Mutations in a nanobody modelled against a YCII-related domain-containing protein

The starting design was a 115-residue nanobody (VHH), modelled against a mostly helical, glutamate-rich face of a YCII-related domain-containing protein. All structures and binding outcomes described here were computed, and none was measured.

Target sequence: MYFLLFYDYIENVVDKRTPYREAHLALVNEYLEQGEIQLAGAFADPVDGAVLVFKTENKEHIEEFVRQDPYVQNGLVTKWRIREWRVVTGK

Starting nanobody: EVQLVESGGGLVQAGESLRLSCAASGSIANYNVLGWYRQPPGKQREGVAAIYGGGSLNYAESVKGRFAISKANAKNTVYLQMNSLRPEDTAVYYCKVLIGIDNYWGQGTQVTVSS

Co-folded model of the target and the binder:
Amino acid sequence: MYFLLFYDYIENVVDKRTPYREAHLALVNEYLEQGEIQLAGAFADPVDGAVLVFKTENKEHIEEFVRQDPYVQNGLVTKWRIREWRVVTGK
Amino acid sequence: EVQLVESGGGLVQAGESLRLSCAASGSIANYNVLGWYRQPPGKQREGVAAIYGGGSLNYAESVKGRFAISKANAKNTVYLQMNSLRPEDTAVYYCKVLIGIDNYWGQGTQVTVSS
Repeated sequence: MYFLLFYDYIENVVDKRTPYREAHLALVNEYLEQGEIQLAGAFADPVDGAVLVFKTENKEHIEEFVRQDPYVQNGLVTKWRIREWRVVTGK
Repeated sequence: EVQLVESGGGLVQAGESLRLSCAASGSIANYNVLGWYRQPPGKQREGVAAIYGGGSLNYAESVKGRFAISKANAKNTVYLQMNSLRPEDTAVYYCKVLIGIDNYWGQGTQVTVSS
């Protein structure tokens, strides 16, 4: 199944994320190498949120990612939500 | 610093089982991800199974239902139980641990499955 994980970021996240960005990207890359994260990126103009595309059988894997994410742990994410995504094309 | 050493590989017939072990020389208690990867002959290394820091498990589709990842905290060791082996499972198997930004890899153990 496919899911979208949405993050809403604090103001000035580009500056504030600097101490945590390397660890965040290491975690994302591990989930990508294990085949769960398919794509991840921040919105542009403004950089006020992100979408991470998950392919997984279990929504709990996404919730565990969120709990481990340095961006969440350090208050850079003001809100997050998970939506199941019915993919029509591009798989 | 963590060092990882895999063992338990070998030559087996299709349908047989193997259990791989990955002994760690330093603590892995604070891991973000414990994983097994494999590199088939002439192909890129691919993820096989993982334990995430909160205890949930992930498996590649090609091994789901046949392989089981586990750990023994008292022995500082990660395992991969491989059942119903197929020739396509032939590869060098590596364990990996992510802690923060640090990726620790073992040297690999060969698994060869003959038809």

Residues are numbered sequentially along each chain, not by an antibody scheme. The nanobody's CDR3 lay along the target helix spanning Glu22 to Gln34, with Leu98 and Ile101 packed against it and Lys96 salt-bridged to it. CDR1 residue Val33 and framework residue Tyr37 met the same helix. CDR2 reached across to target His61 and Glu64 on a second helix, and Asn32 of CDR1 hydrogen-bonded to target Gln68. Each mutant was made from the best design so far, the current lead, and compared with it. All mutations were in the nanobody.

Mutant 1. L57K, in CDR2, left predicted affinity essentially unchanged. Leu57 hydrogen-bonded to target His61 through its backbone, and lysine kept that bond without adding a side-chain contact. The starting design remained the lead.

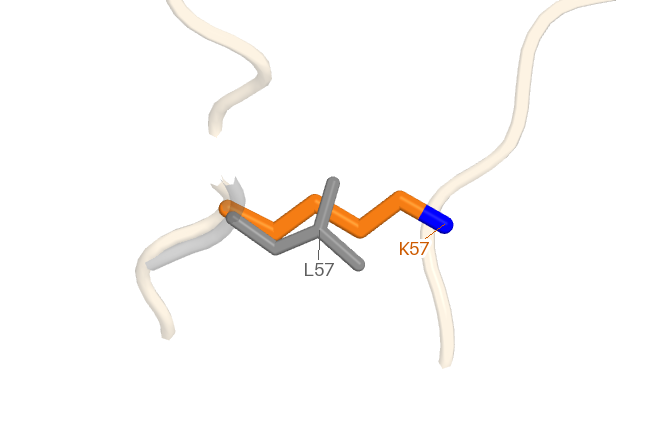
L57K, with the old side chain in gray and the new one in orange; target residues, blue in these close-ups, are too distant to appear here. Throughout, dashed lines are the polar contacts of just the one model drawn; the text counts only contacts that most of the models share.

Mutant 2. K96Y, in CDR3, sent computed binding sharply down. Lys96 had packed against target Glu30 and formed salt bridges with Glu30 and Glu33, whereas the mutant could not be placed reliably on the target. Tyrosine is bulky and uncharged, so it probably could not replace an amine that compensated neighbouring carboxylates.

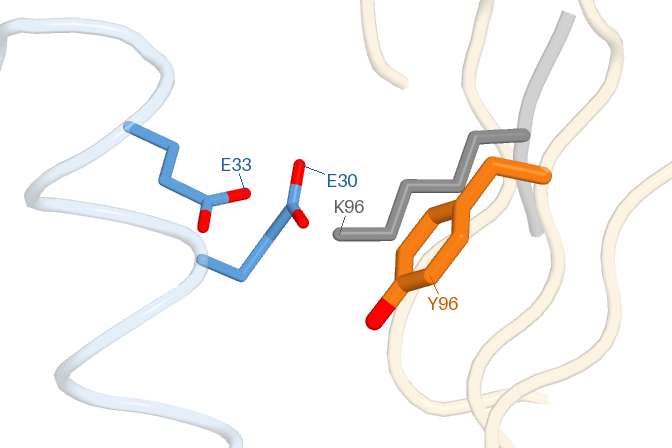
K96Y with target Glu30 and Glu33.

Mutant 3. G54S in CDR2 with L98W in CDR3 was predicted to be severely damaging. The Gly54 backbone had bonded to target Glu64, and Leu98 had rested on target Ala26, Leu27 and Glu30. No dependable binding mode emerged. Serine may have restricted the CDR2 turn, or tryptophan may have been too large for the leucine's site.

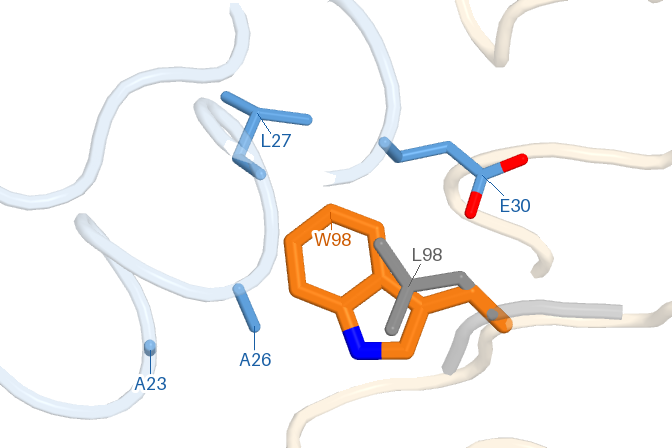
L98W, overlaid on the earlier design's pose, with target Ala23, Ala26, Leu27 and Glu30.

Mutant 4. With L57I and K96Y together, predicted affinity fell steeply. The model gave no reliable complex in which to assess the bond from position 57 to target His61. K96Y had caused a large drop alone, so removing the salt bridges to target Glu30 and Glu33 could account for this result, leaving the effect of isoleucine unknown.

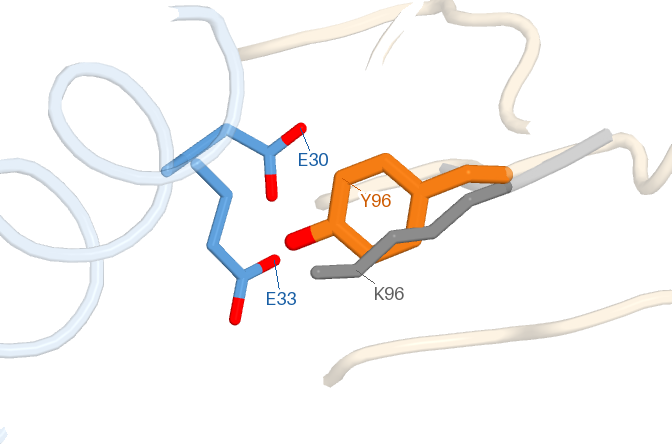
K96Y, overlaid on the earlier design's pose, with target Glu30 and Glu33.

Mutant 5. Computed binding went far down for G53D in CDR2 combined with L98V. The Gly53 backbone had bonded to target Glu64, so aspartate would put a negative charge near another carboxylate. Valine is shorter than leucine and might not reach target Ala26 and Leu27. Either could have contributed, and the mutant's position on the target was uncertain.

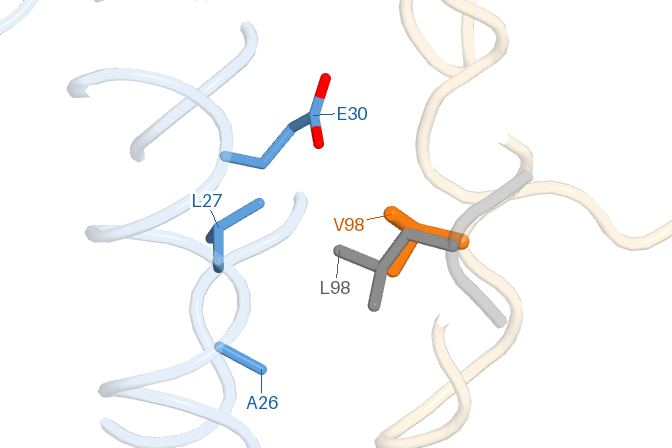
L98V with target Ala26, Leu27 and Glu30.

Mutant 6. N32D in CDR1 with L98S was also predicted to be highly damaging. Aspartate replaced the neutral amide that had bonded to target Gln68, bringing negative charge to an acidic surface. Serine removed most of the nonpolar bulk at position 98. No convincing complex was obtained, and the two effects could not be separated.

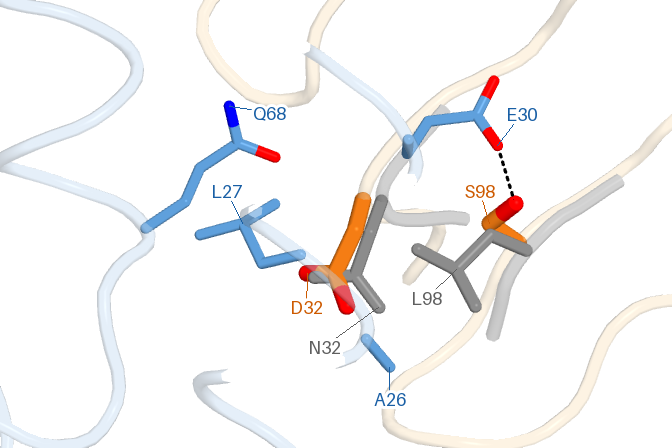
L98S and N32D with target Ala26, Leu27, Glu30 and Gln68.

Mutant 7. Y52G, in CDR2, lowered predicted affinity. Tyr52 had lain against target Tyr31, Glu36 and Glu64 and hydrogen-bonded to Glu36. With glycine there, the binding mode became uncertain, which suggested that a side chain was needed to fill this space between the target helices.

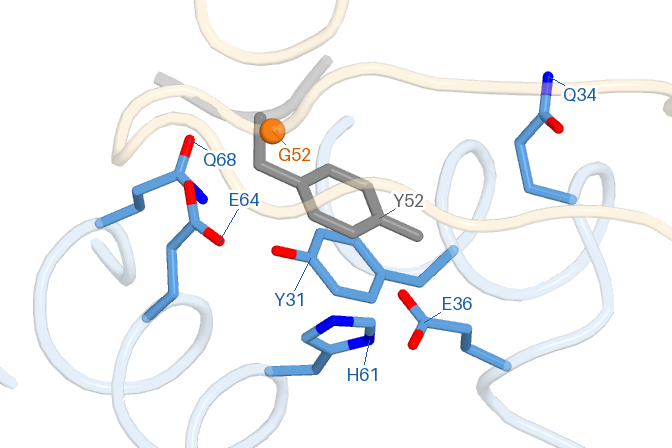
Y52G with target residues including Tyr31, Glu36 and Glu64.

Mutant 8. Y52R was predicted to be tolerated, with no clear gain. Arginine packed against target Tyr31, Gln34 and Glu64 and formed salt bridges with Glu30 and Glu36. However, nanobody Gly53 lost its bond to target Glu64, Lys96 its packing against Glu30, and Leu98 its contact with Leu27. These losses may have offset the charge pairing, and the lead kept tyrosine.

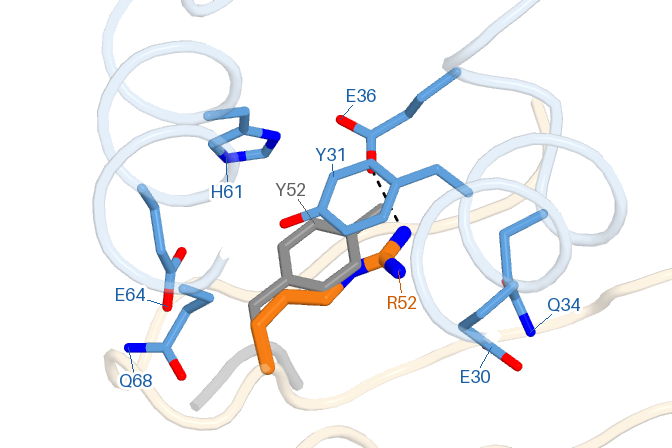
Y52R with target residues including Glu30, Tyr31, Gln34, Glu36 and Glu64.

Mutant 9. Computed binding held steady with G53S. The glycine's backbone bond to target Glu64 gave way to hydrogen bonds from serine to Glu64 and Gln68. A small polar side chain evidently fitted, but exposed hydrogen bonds compete with water and may add little. The mutation was not kept.

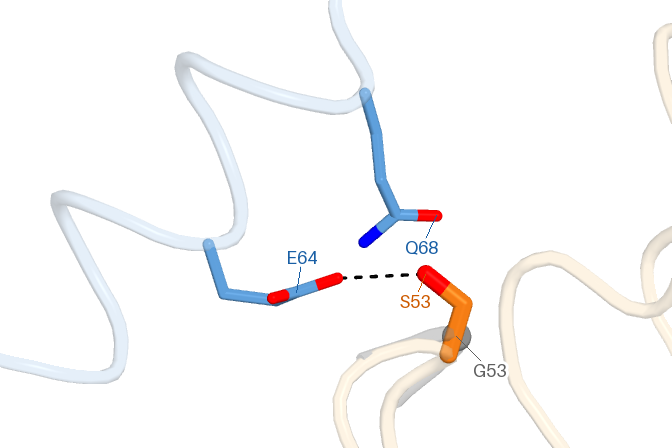
G53S with target Glu64 and Gln68.

Mutant 10. S56Y, in CDR2, made little difference to predicted affinity. Ser56 had hydrogen-bonded to target Glu64, whereas tyrosine lay across Glu60, His61 and Glu64. Nanobody Asn32 gained a backbone bond to target Gln68, but Tyr52, Gly53 and Gly55 lost their contacts with Glu64. The ring seemed to trade one set of interactions for another, and the lead was unchanged.

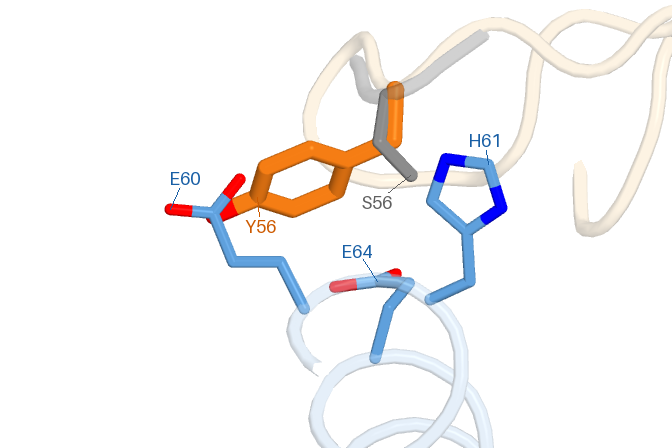
S56Y with target Glu60, His61 and Glu64.

Mutant 11. Y31F in CDR1 with N103S in CDR3 raised predicted affinity. Nanobody Tyr31 had made no persistent contact, and phenylalanine only grazed target Gln68. Asn103 had brushed target Glu30, whereas serine made no lasting contact, and nanobody Tyr37 stopped packing against target Glu33. These small changes did not explain the gain, and neither mutation could be credited alone. The double mutant became the current lead.

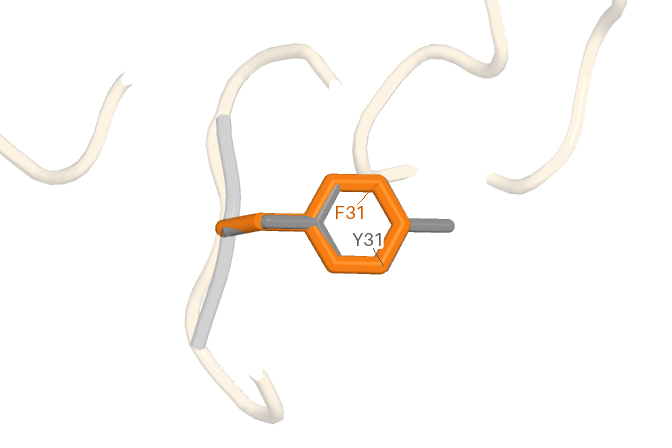
Y31F, with no target residue near enough to be drawn.

Mutant 12. G53Y with L98A drove computed binding far below that of the current lead. A large ring replaced the glycine whose backbone met target Glu64, while alanine left only a methyl group to cover target Ala26, Leu27 and Glu30. Crowding at the first site or lost packing at the second might explain why no reliable complex was found.

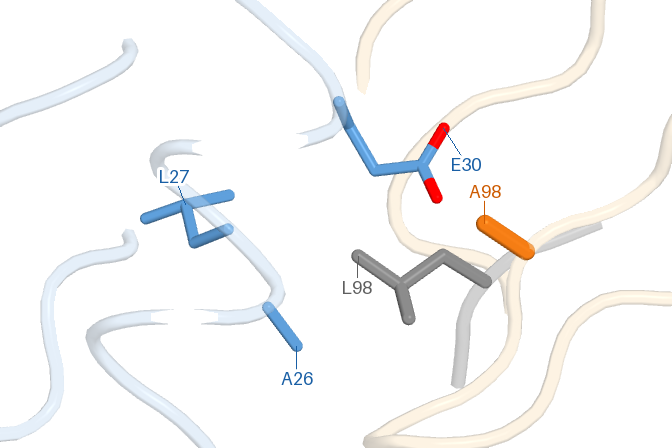
L98A with target Ala26, Leu27 and Glu30.

Mutant 13. Predicted affinity fell with L57T. The backbone bond to target His61 survived, but nanobody Tyr52 lost the packing against His61 that it had in the current lead. Since lysine had been tolerated here, polarity alone was an unlikely cause. The short, β-branched threonine may instead have shifted CDR2.

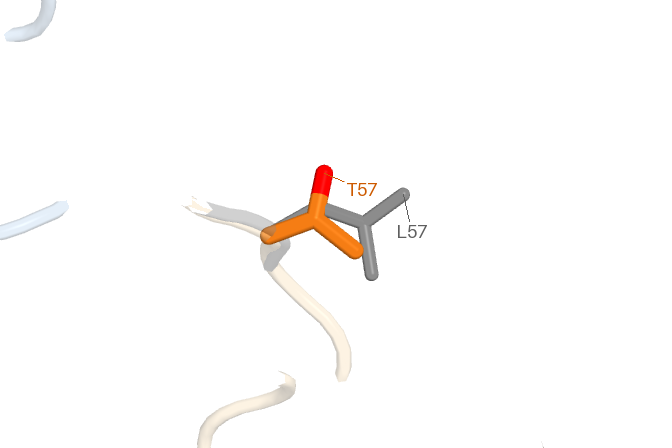
L57T, with no target residue close enough to be shown.

Mutant 14. The pairing of L57N and L98I was predicted to be very damaging, and its placement on the target was unreliable. Asparagine shortened the residue whose backbone held target His61. Isoleucine kept leucine's size but moved its branch, perhaps spoiling the fit against target Ala26 and Leu27. Every replacement of Leu98 had now accompanied a large drop, although always alongside another mutation.

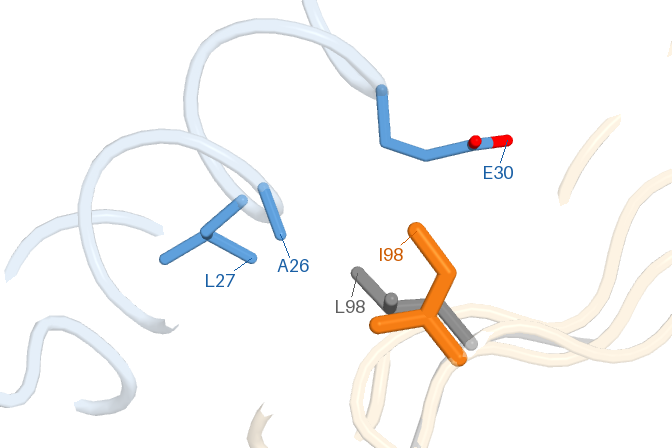
L98I with target Ala26, Leu27 and Glu30.

Mutant 15. N32H brought computed binding down. Histidine packed against target Gln68 but did not reproduce the asparagine's hydrogen bond. The small amide therefore appeared to suit this glutamine better than a ring did.

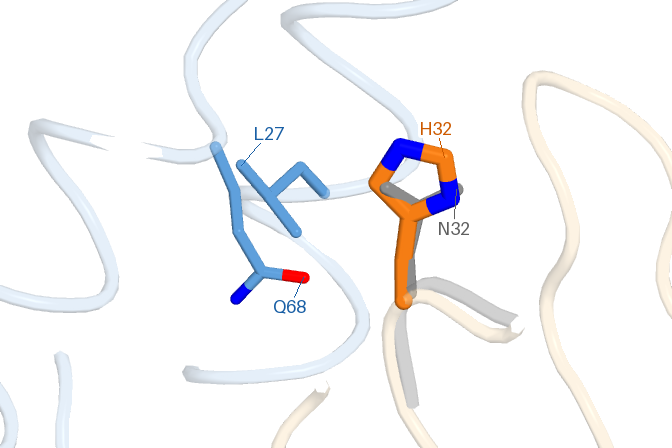
N32H with target Leu27 and Gln68.

Mutant 16. V33T in CDR1 with the reversion S103N was predicted to be damaging. Threonine kept the valine's packing against target Glu30 and added a hydrogen bond to it. Asn103 again grazed Glu30, and nanobody Tyr37 regained its packing against target Glu33. The added contacts did not account for the decline, which could have come from either mutation, and the lead retained Val33 and Ser103.

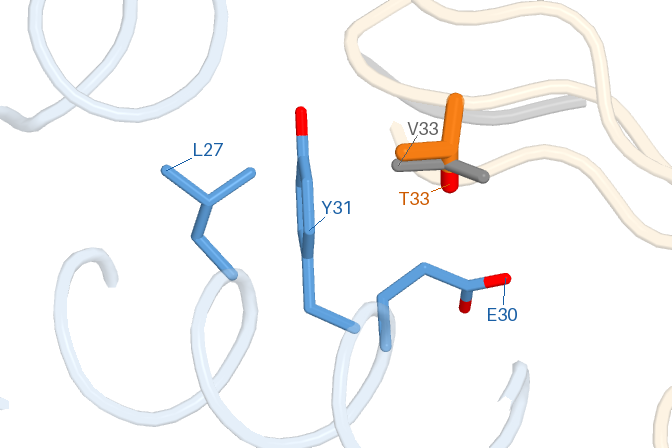
V33T with target Leu27, Glu30 and Tyr31.

Mutant 17. With N58R, in CDR2, predicted affinity rose. Asn58 had bonded to the backbone of target Gln34 and packed against Glu36. Arginine kept both contacts, added a hydrogen bond to Gln34, and packed against Gln34 and His61. The backbone of nanobody Trp36 also bonded to Gln34, and Tyr37 packed against target Glu33, although Gly53 lost its bond to Glu64. Longer reach probably helped, and positive charge may have suited the acidic surroundings even without a salt bridge. This mutant became the current lead.

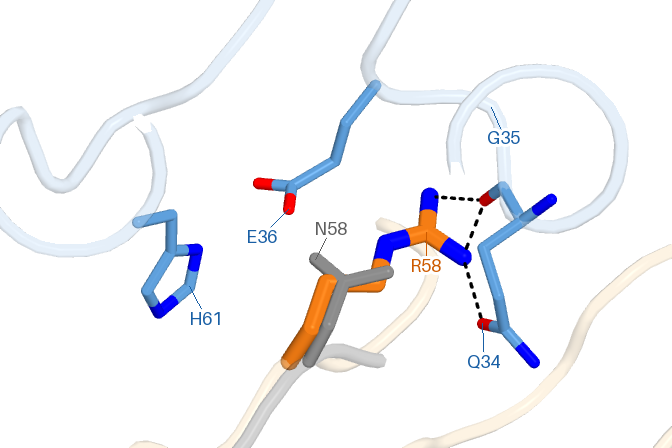
N58R with target Gln34, Gly35, Glu36 and His61.

Mutant 18. S56Q was predicted to be advantageous. In the current lead, Ser56 made only glancing contact with target His61 and Glu64. Glutamine packed against both, and nanobody Asn32 gained packing against target Gln68. A flexible side chain may have filled this space with less disturbance than tyrosine, although the two were tested in different leads. The mutation was kept.

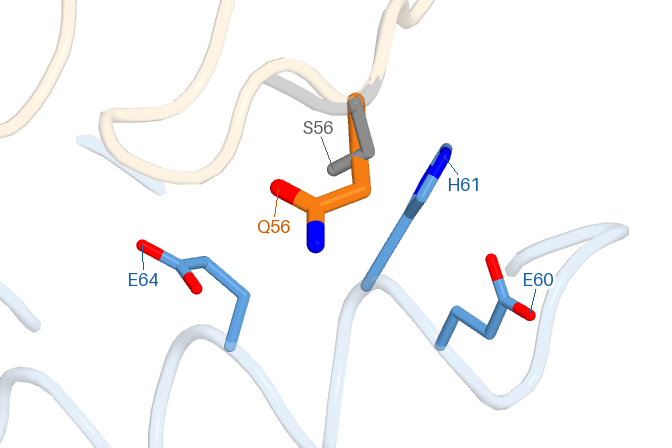
S56Q with target Glu60, His61 and Glu64.

The best design overall carried Y31F, S56Q, N58R and N103S. Its predicted affinity was far above that of the starting design, and its interface was modelled with confidence.

Final nanobody: EVQLVESGGGLVQAGESLRLSCAASGSIANFNVLGWYRQPPGKQREGVAAIYGGGQLRYAESVKGRFAISKANAKNTVYLQMNSLRPEDTAVYYCKVLIGIDSYWGQGTQVTVSS

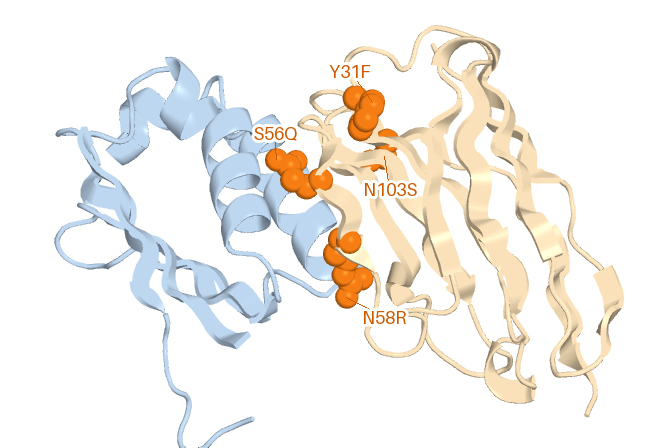
The final complex, with the target in pale blue, the nanobody in pale orange and side chains that differ from the start as orange spheres.

Along the target's first helix, the predictions favored a positive charge at nanobody position 96, facing target Glu30 and Glu33. They also supported keeping leucine at 98 over target Ala26 and Leu27, though that evidence came only from double mutants. Nanobody Val33, Tyr37 and Ile101 completed this side of the interface, the last two untested. Phe31 and Ser103 were favored as a pair, for reasons that remained unclear.

In CDR2, the models favored a large side chain at 52, either tyrosine or arginine, against target Tyr31 and Glu36. They preferred arginine at 58 to engage target Gln34 and glutamine at 56 to cover target His61 and Glu64. Leucine or lysine suited 57, and glycine or serine suited 53, beside the retained Gly54. In CDR1, asparagine at 32 was the preferred partner for target Gln68.

The predictions argued against tyrosine at 96, glycine at 52, threonine at 57 and histidine at 32. Less directly, they discouraged acidic residues at 32 and 53 and a bulky ring at 53. Extra hydrogen bonds or salt bridges did not in themselves raise computed binding on this acidic face, where the clearest single gains came from long polar side chains that added packing.